Antibody Fv variants against Escherichia coli CyaY

The target is the iron-sulfur cluster assembly protein CyaY from Escherichia coli.

Target sequence: MNDSEFHRLADQLWLTIEERLDDWDGDSDIDCEINGGVLTITFENGSKIIINRQEPLHQVWLATKQGGYHFDLKGDEWICDRSGETFWDLLEQAATQQAGETVSFR

Starting antibody, with heavy and light chains each numbered sequentially: VH: QVQLQQSGPRLVRPSQTLSLTCAISGDSVNKEFNLYSWIRQSPSRGLEWLGRTGYDPLFDNKYAVSVESRITVNPDTSRNQFTLQLNSVTPEDTALYYCARTDLLNYSDGGFDYWGQGTLVTVSS VL: QSALTQPASVSGSPGQSITISCTGTSSDIGGGNYVHWYQQHPDKAPKVLLYENSKRPSGVSSRFSGSKSGNTASLTISGLQAEDQADYHCQSGVDIDNLVFGGGTKLTVL

The two are predicted to dock like this:
């Protein structure tokens, strides 16, 4: 995978998250901001999730209240390089905890 | 770029409170996803993690079970530093104390990328 | 007490390769947690040598390499040099609330 392909695939990931949160209809407010390629989710209690990309590694990085996770693209899924969990599973778990209600991105 | 500068007394009497300070430059004690820890080193136990700052509302302060009844770690944003207070010390608390940083966003979850210079604290009468 | 087991000491001659082991359990190293390595020279603070099993920070020689399999992580130093004489500590820690260190290994270069 070259840098351009990584950028495109990461941009698709960012867009999916932003669109899901723009359509968010849950009980608590959830805000999404993309600035300089960094996606920040802010929850009603003030806590955040930050999603960033690491170009030299072709990785997506996720920082949450639960911890920090790094993802490689394996086939068509982003897979955590330590736990083997998918990006969506870890993002949904953290977002659900930080929102205090079920949050889904799929 | 990040520097951690420690200060505090080197001799503490038994039953008193050990207090140390770690001043931070090149980073902020309240920056999101940056966590600051106290770690001590002794010949008998090696390196031992004691506890860390949190930042409200994302992370609570957390402490190792072995010391949680006696320890407090406090961030001080106005001075860009954090402190260790360890109550009711005994000679077994004699150790070389370090402060250290974890950067979850730009380094690693659970790793320490910057360390203070160390402060040898002796607990004796 | 340490949850990670390291040999207390290892020795080697200049130019040789040596390996330092770090063995934990299924709840730390074996549970998919990262292993970090620190080099500590006498009277100095520990300094990052490897992070996340095998990643080298800028300025760390490619003579240092790391691996992890099952419950055991390994630090390998190839082309041993006199300045490699130091204490080496492993640490497991993906969970910011459950950090454990190895007991440390003193490397002597003869």
């Amino acid at each position: 995978m070259n840098d351009s392909e990584f950028h495109r695939l990461a941009d698709q990931l960012w867009l999916t998250i932003e669109e899901r949160l723009d359509d968010w209809d849950g009980d608590s407010d959830i805000d999404c901001e993309i600035n300089g390629g960094v996606l920040t989710i802010t929850f009603e209690n003030g806590s955040k999730i930050i999603i960033n990309r690491q170009e030299p590694l072709h990785q997506v990085w996720l920082a949450t209240k639960q911890g920090g996770y790094h993802f490689d693209l394996k086939g068509d899924e982003w897979i955590c390089d330590r736990s083997g969990e998918t990006f969506w599973d870890l993002l949904e778990q953290a977002a659900t905890q930080q929102a205090g209600e079920t949050v889904s991105f799929r | 770029q990040v520097q951690l500068q420690q200060s505090g007394p080197r001799l503490v009497r038994p039953s008193q409170t050990l207090s140390l300070t770690c001043a931070i430059s090149g980073d902020s004690v309240n920056k999101e996803f940056n966590l600051y820890s106290w770690i001590r080193q002794s010949p008998s136990r090696g390196l031992e993690w004691l506890g860390r700052t949190g930042y409200d509302p994302l992370f609570d302060n957390k402490y190792a079970v072995s010391v949680e009844s006696r320890i407090t770690v406090n961030p001080d944003t106005s001075r860009n530093q954090f402190t260790l207070q360890l109550n009711s010390v005994t000679p077994e608390d004699t150790a070389l104390y370090y402060c250290a940083r974890t950067d979850l966003l730009n380094y690693s979850d659970g790793g320490f990328d910057y360390w203070g210079q160390g402060t040898l604290v002796t607990v004796s009468s | 007490q340490s949850a990670l087991t390291q040999p207390a000491s290892v020795s080697g001659s200049p130019g040789q390769s040596i390996t330092i082991s770090c063995t934990g359990t299924s709840s730390d190293i074996g549970g998919g947690n990262y292993v970090h390595w620190y080099q500590q020279h006498p009277d100095k603070a520990p300094k990052v040598l490897l992070y996340e099993n095998s990643k080298r920070p800028s300025g760390v020689s490619s003579r240092f390499s790391g691996s992890k399999s099952g419950n055991t992580a390994s630090l390998t130093i190839s082309g041993l040099q006199a300045e490699d004489q130091a204490d080496y500590h492993c640490q497991s820690g993906v969970d910011i609330d459950n950090l454990v260190f190895g007991g440390g290994t003193k490397l002597t270069v003869l």

All structures and binding changes here are computed rather than measured, and reflect how a structure prediction model judges each variant's interface.

1. What happens with tryptophan in place of light Val94, in CDR-L3? The substitution is predicted to diminish binding relative to the starting design, which remains the current lead. Valine rests against target Arg82, whereas tryptophan lies against target Gln66 and Gly67. Heavy Leu58 and Phe59 also pick up contacts, suggesting that the bulky ring shifts how the whole antibody sits.

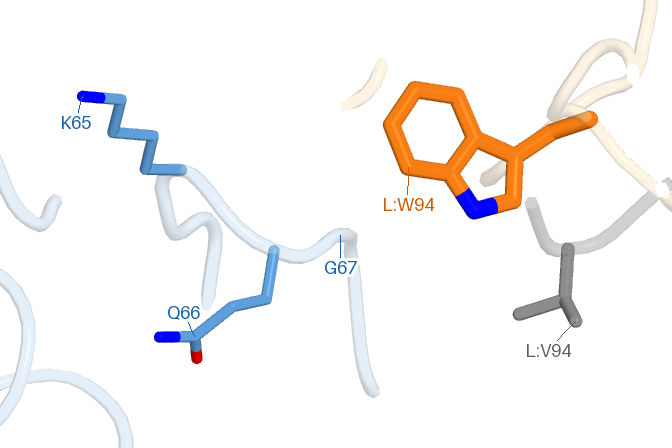
Tryptophan (orange) in place of light Val94 (gray), with target Lys65, Gln66 and Gly67 (blue) and the old binder laid onto the new pose. In every panel, a dashed line is a polar contact in that particular model; the text goes by what most predictions agree on, which may be fewer bonds.

2. How does valine in place of heavy Asn106, in CDR-H3, fare alongside tryptophan in place of light Val94? The pair gives a predicted loss. Valine presses against target Trp61, which asparagine only grazes, and tryptophan now meets target Arg82 and Ser83. Elsewhere, heavy Phe59 leaves target Lys65 and heavy Leu105 leaves target Ile50, so the new contacts may come at the expense of existing packing.

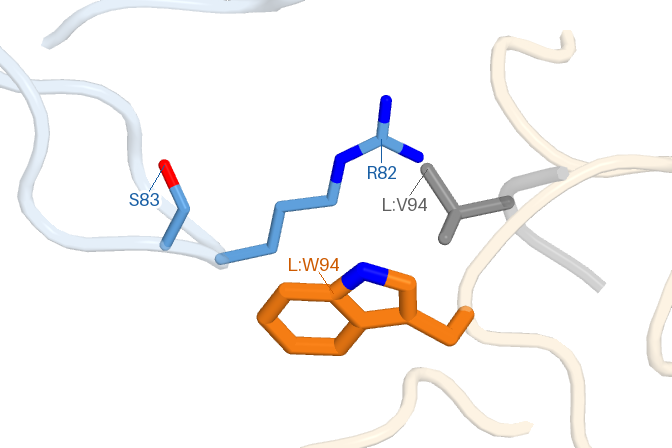
Tryptophan in place of light Val94, with target Arg82 and Ser83.

3. What follows from serine in place of heavy Asn106, together with tyrosine in place of light Gly32, in CDR-L1? This variant is predicted to be severely damaging. The original residues only brush target Trp61 and Arg82, respectively. The altered antibody cannot be placed reliably on the target, so contacts cannot explain the result.

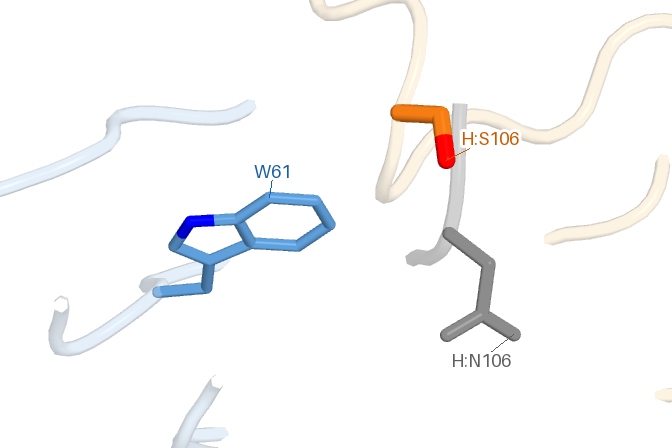
Serine in place of heavy Asn106, with target Trp61 and the old binder laid onto the new pose.

4. What about tryptophan in place of heavy Phe59, in CDR-H2, with lysine in place of heavy Asn106? Together they are predicted to diminish binding sharply. In the current lead, phenylalanine lies against target Lys65 and asparagine hardly reaches target Trp61. The variant's pose is too uncertain to interpret, and neither substitution can be blamed alone.

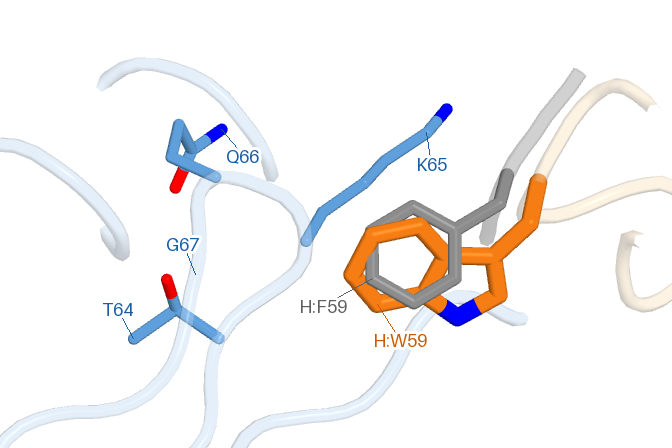
Tryptophan in place of heavy Phe59, with target Thr64, Lys65, Gln66 and Gly67.

5. How does the antibody respond to glycine in place of heavy Pro57 and tryptophan in place of heavy Phe59, both in CDR-H2? The predicted gain is large, and this variant becomes the current lead. Proline has no stable target contact, while glycine skims target Gly46, Ser47 and Lys48. Tryptophan gives up phenylalanine's contact with target Lys65. Neighboring heavy Asp56 gains a backbone-to-backbone hydrogen bond with target Lys48 and a salt bridge with target Lys65. A more flexible loop may settle against the target strand more easily, although glycine's contribution is not isolated.

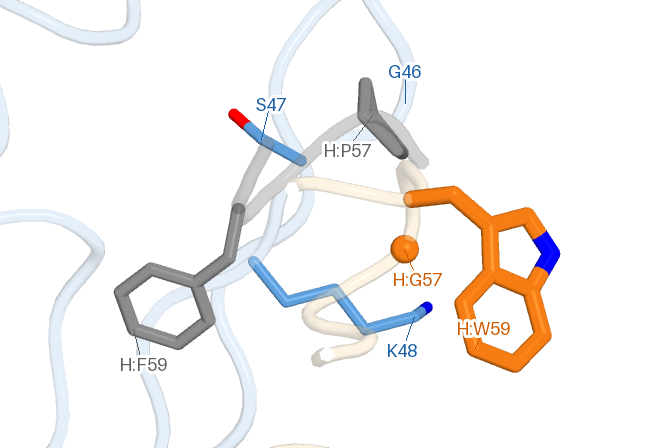
Glycine and tryptophan in place of heavy Pro57 and Phe59, with target Gly46, Ser47 and Lys48 and the old binder laid onto the new pose.

6. What is the effect of glycine in place of heavy Asp56, plus isoleucine in place of heavy Tyr107, in CDR-H3? A large predicted loss follows. Glycine keeps the backbone bond to target Lys48 but cannot form the salt bridge to target Lys65. Isoleucine loses tyrosine's faint contacts with target Trp61 and His70, and heavy Asp109 lets go of target Gly68. Either substitution could be responsible.

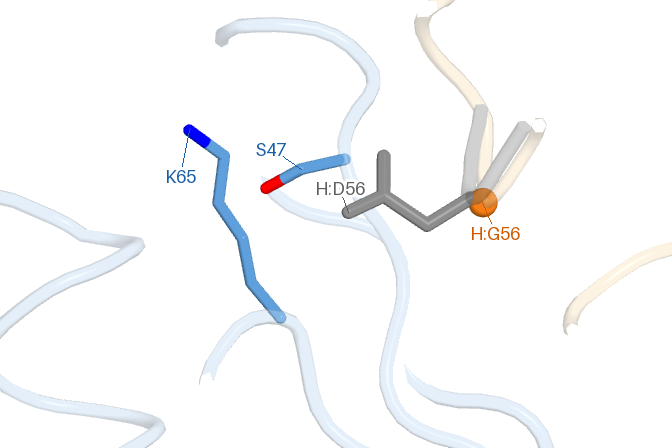
Glycine in place of heavy Asp56, with target Ser47 and Lys65.

7. What does asparagine in place of heavy Asp109, in CDR-H3, do? It is predicted to be damaging. The neutral amide preserves the hydrogen bond to the backbone of target Gly68 but loses contact with target Gly67, and heavy Leu104 separates from both glycines. The negative charge may matter here, since the aspartate pairs with target Arg82 in the starting design.

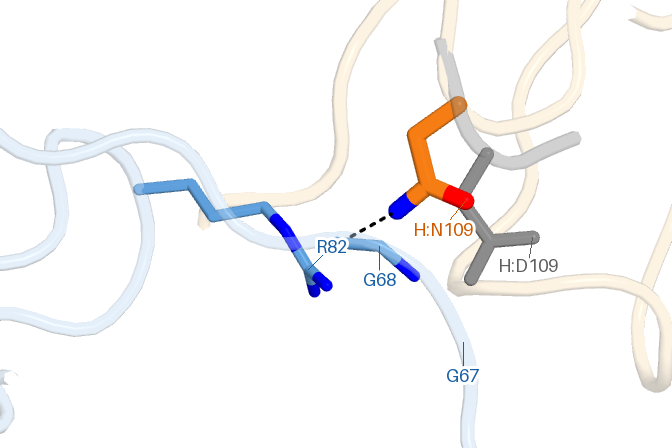
Asparagine in place of heavy Asp109, with target Gly67, Gly68 and Arg82.

8. How does tyrosine in place of heavy Asp109 compare with the current lead? It is predicted to diminish binding greatly. The ring lies against target Gly67, Gly68 and Arg82, but aspartate's hydrogen bond is gone, and heavy Leu104 again leaves the glycines. Taken with the asparagine result, this suggests that the site favors a small, acidic side chain.

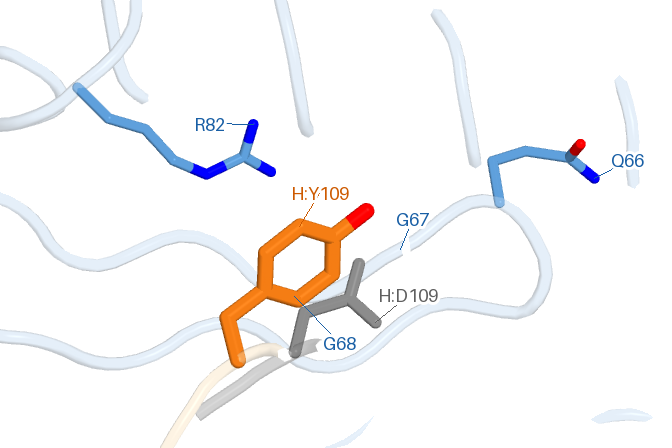
Tyrosine in place of heavy Asp109, with target Gln66, Gly67, Gly68 and Arg82.

9. What comes of aspartate in place of light Val94? The result is a predicted loss. Valine only grazes target Arg82 in the current lead, and aspartate finds no lasting partner despite its complementary charge. Heavy Leu104 and Asp109 lose contacts around target Gly67 and Gly68, so the cost may arise indirectly, through CDR-H3.

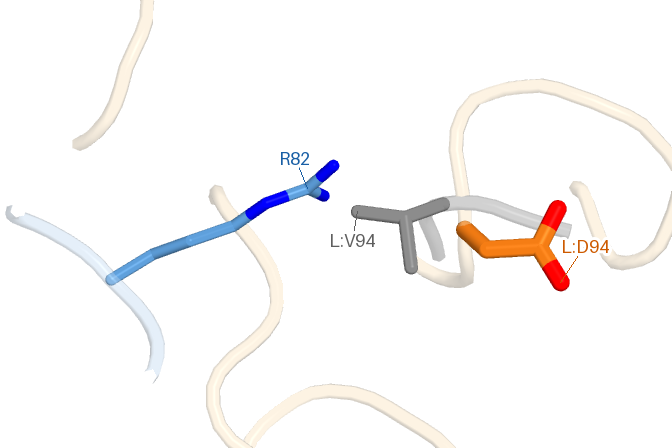
Aspartate in place of light Val94, with target Arg82.

10. What happens with phenylalanine in place of heavy Asp56? The substitution is predicted to boost binding and joins the current lead. The backbone bond to target Lys48 stays, while the salt bridge gives way to packing against target Thr64 and Lys65. The ring plausibly suits threonine's methyl group and lysine's long hydrocarbon stem. Elsewhere, heavy Glu32 forms a salt bridge with target Lys48, light Asn33 hydrogen-bonds to target Arg82, and light Ile96 meets target Gln66.

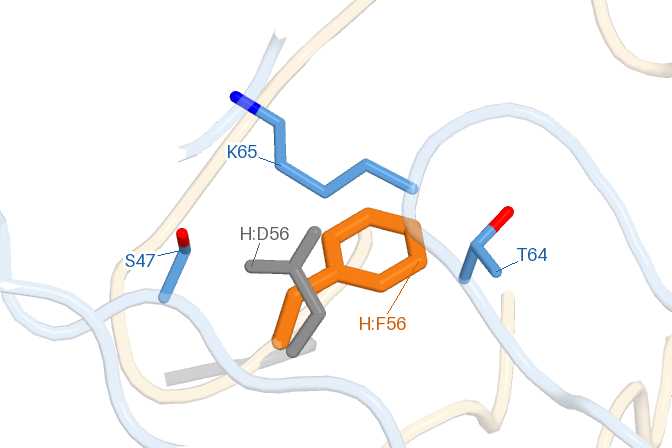
Phenylalanine in place of heavy Asp56, with target Ser47, Thr64 and Lys65.

11. How does glutamate in place of light Ile96, in CDR-L3, fare? It is predicted to be damaging. Isoleucine sits against target Gln66 and Gly67, whereas glutamate holds no steady contact, and light Asn33 loses its bond to target Arg82. The charged side chain probably prefers water to the patch that isoleucine covers.

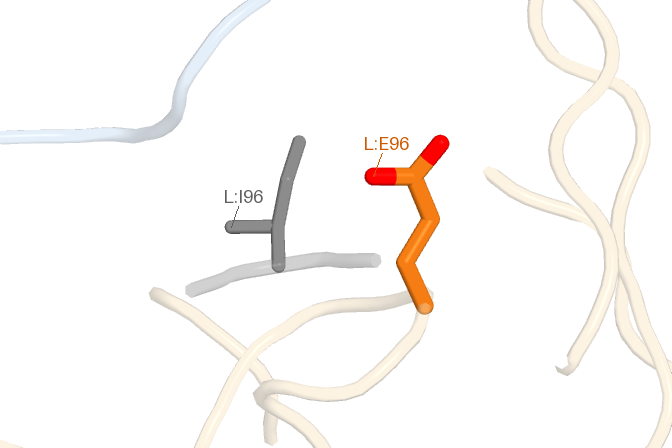
Glutamate in place of light Ile96, with the old binder laid onto the new pose and no target residue close enough to draw.

12. What is the effect of valine in place of heavy Gly57? The predicted loss is large. Valine presses on target Gly46, which glycine only skims, but heavy Phe56 loses its backbone bond to target Lys48 and heavy Leu58 leaves target Ser47. A branched side chain seems to hold the loop away from the strand.

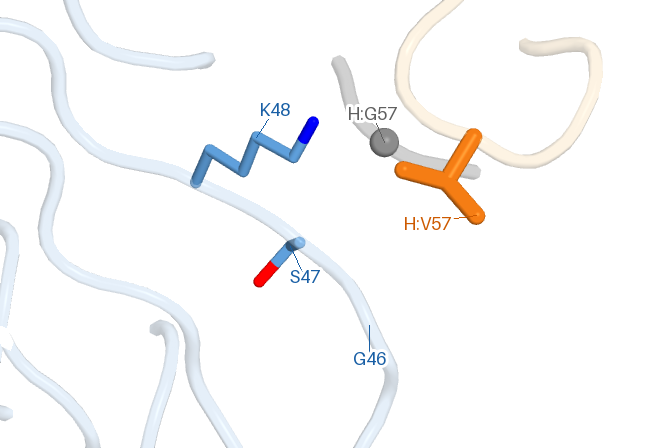
Valine in place of heavy Gly57, with target Gly46, Ser47 and Lys48.

13. What does tryptophan in place of heavy Glu32, in CDR-H1, do? It is predicted to be tolerated, with little change, and the current lead keeps glutamate. Tryptophan still lies against target Lys48 and adds target Ile50, but the salt bridge disappears, as does the bond from light Asn33 to target Arg82. Extra nonpolar contact may roughly offset the polar losses.

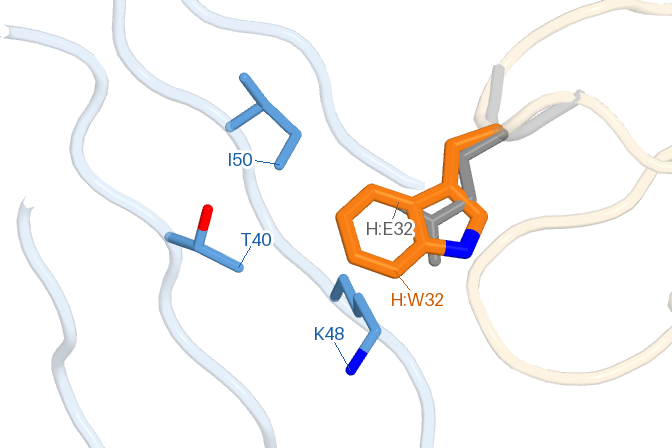
Tryptophan in place of heavy Glu32, with target Thr40, Lys48 and Ile50.

14. What follows from asparagine in place of heavy Gly57? It is predicted to diminish binding sharply. Asparagine fits against target Gly46 and Lys48 more closely than glycine and hydrogen-bonds to the former's backbone. Yet heavy Phe56 loses its backbone bond to target Lys48, just as with valine. Polar and nonpolar replacements share this effect, suggesting that the loop needs glycine's small size or flexibility.

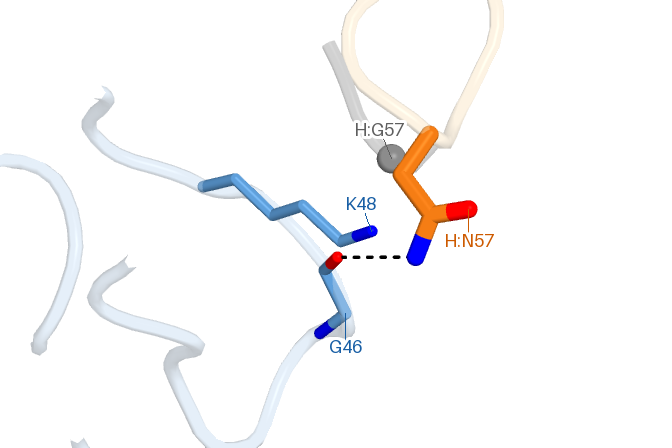
Asparagine in place of heavy Gly57, with target Gly46 and Lys48.

15. What about glutamine in place of both heavy Glu32 and heavy Phe33, in CDR-H1? The combination brings a predicted loss. Heavy Gln32 reaches target Ile50 but lacks the salt bridge to target Lys48. Heavy Gln33 hydrogen-bonds to the backbones of target Lys48 and Ala63 and still touches target Ile50, but loses the ring's packing against target Lys48 and Thr64. Since the salt bridge is dispensable in variant 13, the missing ring is a plausible cause, though it is not tested alone.

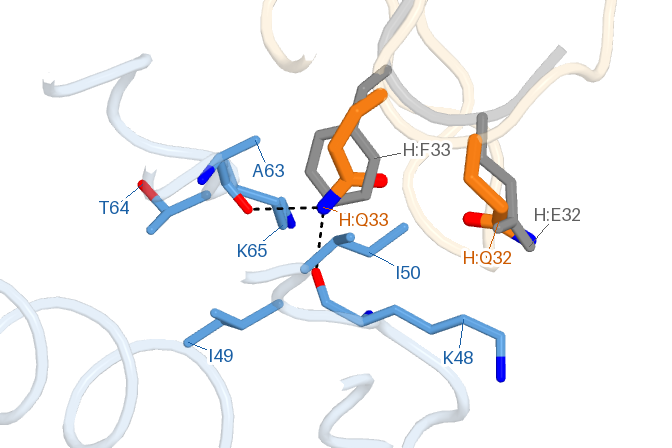
Glutamines in place of heavy Glu32 and Phe33, with target Lys48, Ile50, Ala63 and Thr64.

16. How does histidine in place of heavy Leu58, in CDR-H2, fare? It is predicted to be slightly advantageous and enters the current lead. Leucine rests against target Asn45, Gly46 and Ser47. Histidine lies against target Asn45, Ser47 and Lys65, adding hydrogen bonds to that lysine and to the asparagine's backbone. A compact polar ring appears to suit these polar surroundings.

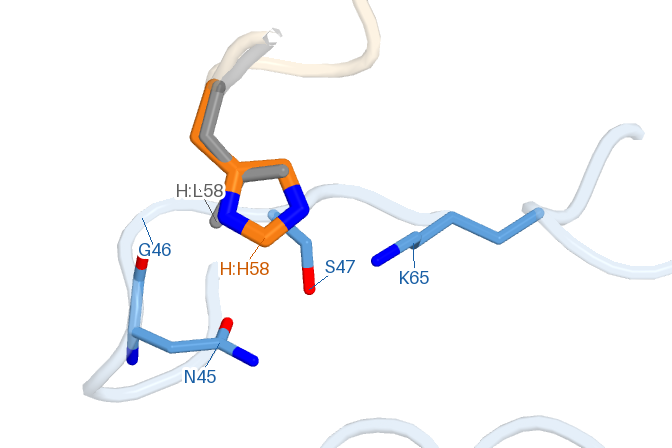
Histidine in place of heavy Leu58, with target Asn45, Gly46, Ser47 and Lys65.

17. What comes of glutamine in place of light Tyr34, in CDR-L1? Predicted binding is essentially unchanged, and tyrosine stays. Glutamine keeps the contact with target Arg82 but drops the hydrogen bond to target Asp81. That bond may contribute little, or changes elsewhere, including a salt bridge from heavy Asp60 to target Lys65, may compensate.

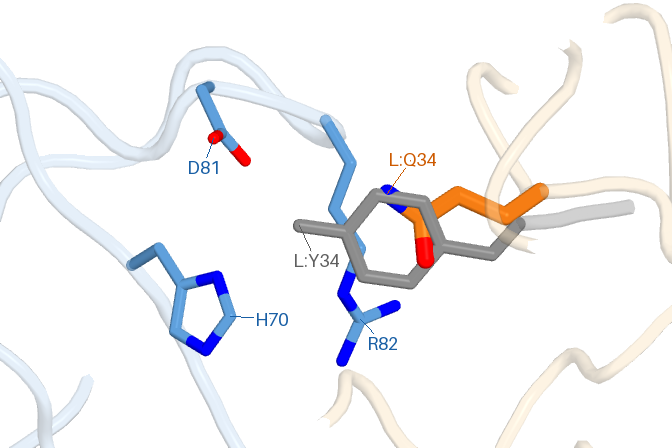
Glutamine in place of light Tyr34, with target His70, Asp81 and Arg82.

18. What happens with tyrosine in place of heavy His58 and aspartate in place of light Gly32? The pair is predicted to be highly damaging. Tyrosine retains histidine's contacts with target Ser47 and Lys65 but loses target Asn45. Aspartate meets target Arg82 and Ser83 more fully than glycine, while light Ile96 leaves target Gln66 and Gly67. Target Asp81 gains a salt bridge with light Lys55 but also comes near the like charge of light Glu52. The cost could arise on either chain.

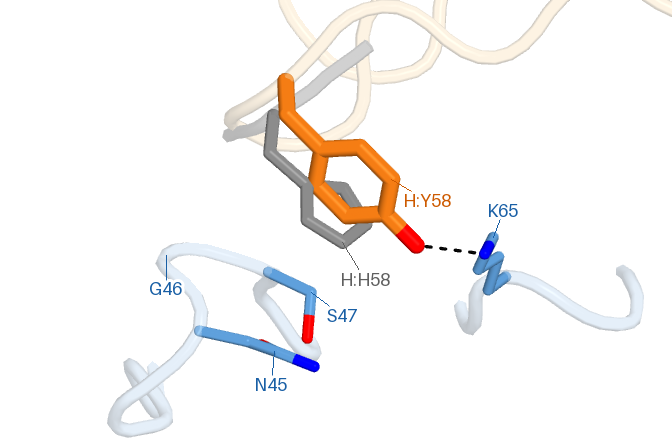
Tyrosine in place of heavy His58, with target Asn45, Gly46, Ser47 and Lys65.

19. What is the effect of leucine in place of heavy Asn106? It is predicted to be tolerated without benefit and is not carried forward. Both side chains merely brush target Trp61. Heavy Asp109 loses its bonds to target Gly68 and Arg82, while heavy Ser108 gains a backbone-to-backbone bond with target Gly68, perhaps giving CDR-H3 a comparable alternative hold.

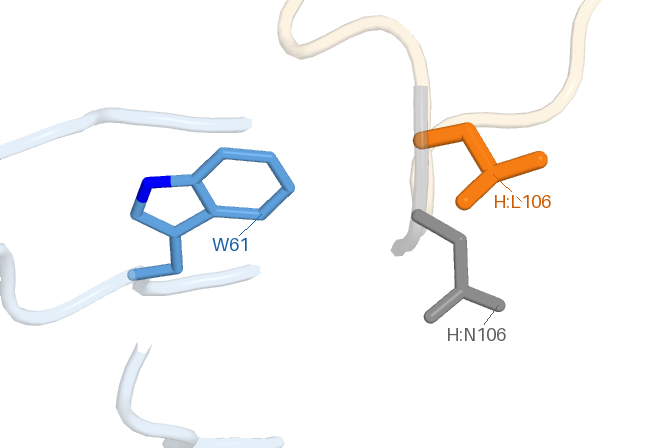
Leucine in place of heavy Asn106, with target Trp61.

The best design overall is variant 16, with a large predicted gain over the start and a confidently modelled interface. Its substitutions are heavy Phe56, Gly57, His58 and Trp59.

Final sequence: VH: QVQLQQSGPRLVRPSQTLSLTCAISGDSVNKEFNLYSWIRQSPSRGLEWLGRTGYFGHWDNKYAVSVESRITVNPDTSRNQFTLQLNSVTPEDTALYYCARTDLLNYSDGGFDYWGQGTLVTVSS VL: QSALTQPASVSGSPGQSITISCTGTSSDIGGGNYVHWYQQHPDKAPKVLLYENSKRPSGVSSRFSGSKSGNTASLTISGLQAEDQADYHCQSGVDIDNLVFGGGTKLTVL

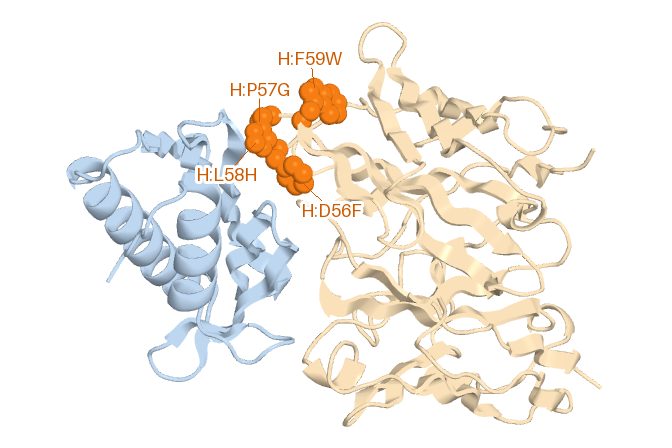
The whole final complex, with the target pale blue, the binder pale orange and the side chains that differ from the start as orange spheres.

The predictions favor a binder whose CDR-H2 lies close along target residues 45 to 48 and bonds backbone to backbone with target Lys48. That arrangement is best served by glycine at heavy 57, phenylalanine at heavy 56 against target Lys65 and, by a small margin, histidine at heavy 58. Nearby, heavy Phe33 and Leu105 provide nonpolar cover for target Ile50, though their individual contributions are untested.

Elsewhere, the predictions favor a small acid at heavy 109, facing target Gly68 and Arg82, and nonpolar isoleucine at light 96, against target Gln66 and Gly67. There is some latitude at heavy 32, heavy 106 and light 34, which accept tryptophan, leucine and glutamine, respectively. The predictions argue against adding a side chain at heavy 57, neutralizing or enlarging heavy Asp109, putting an acid at light 94 or 96, and placing tryptophan at light 94. Extra local contacts appear to be a poor trade when they cost the backbone pairing with target Lys48.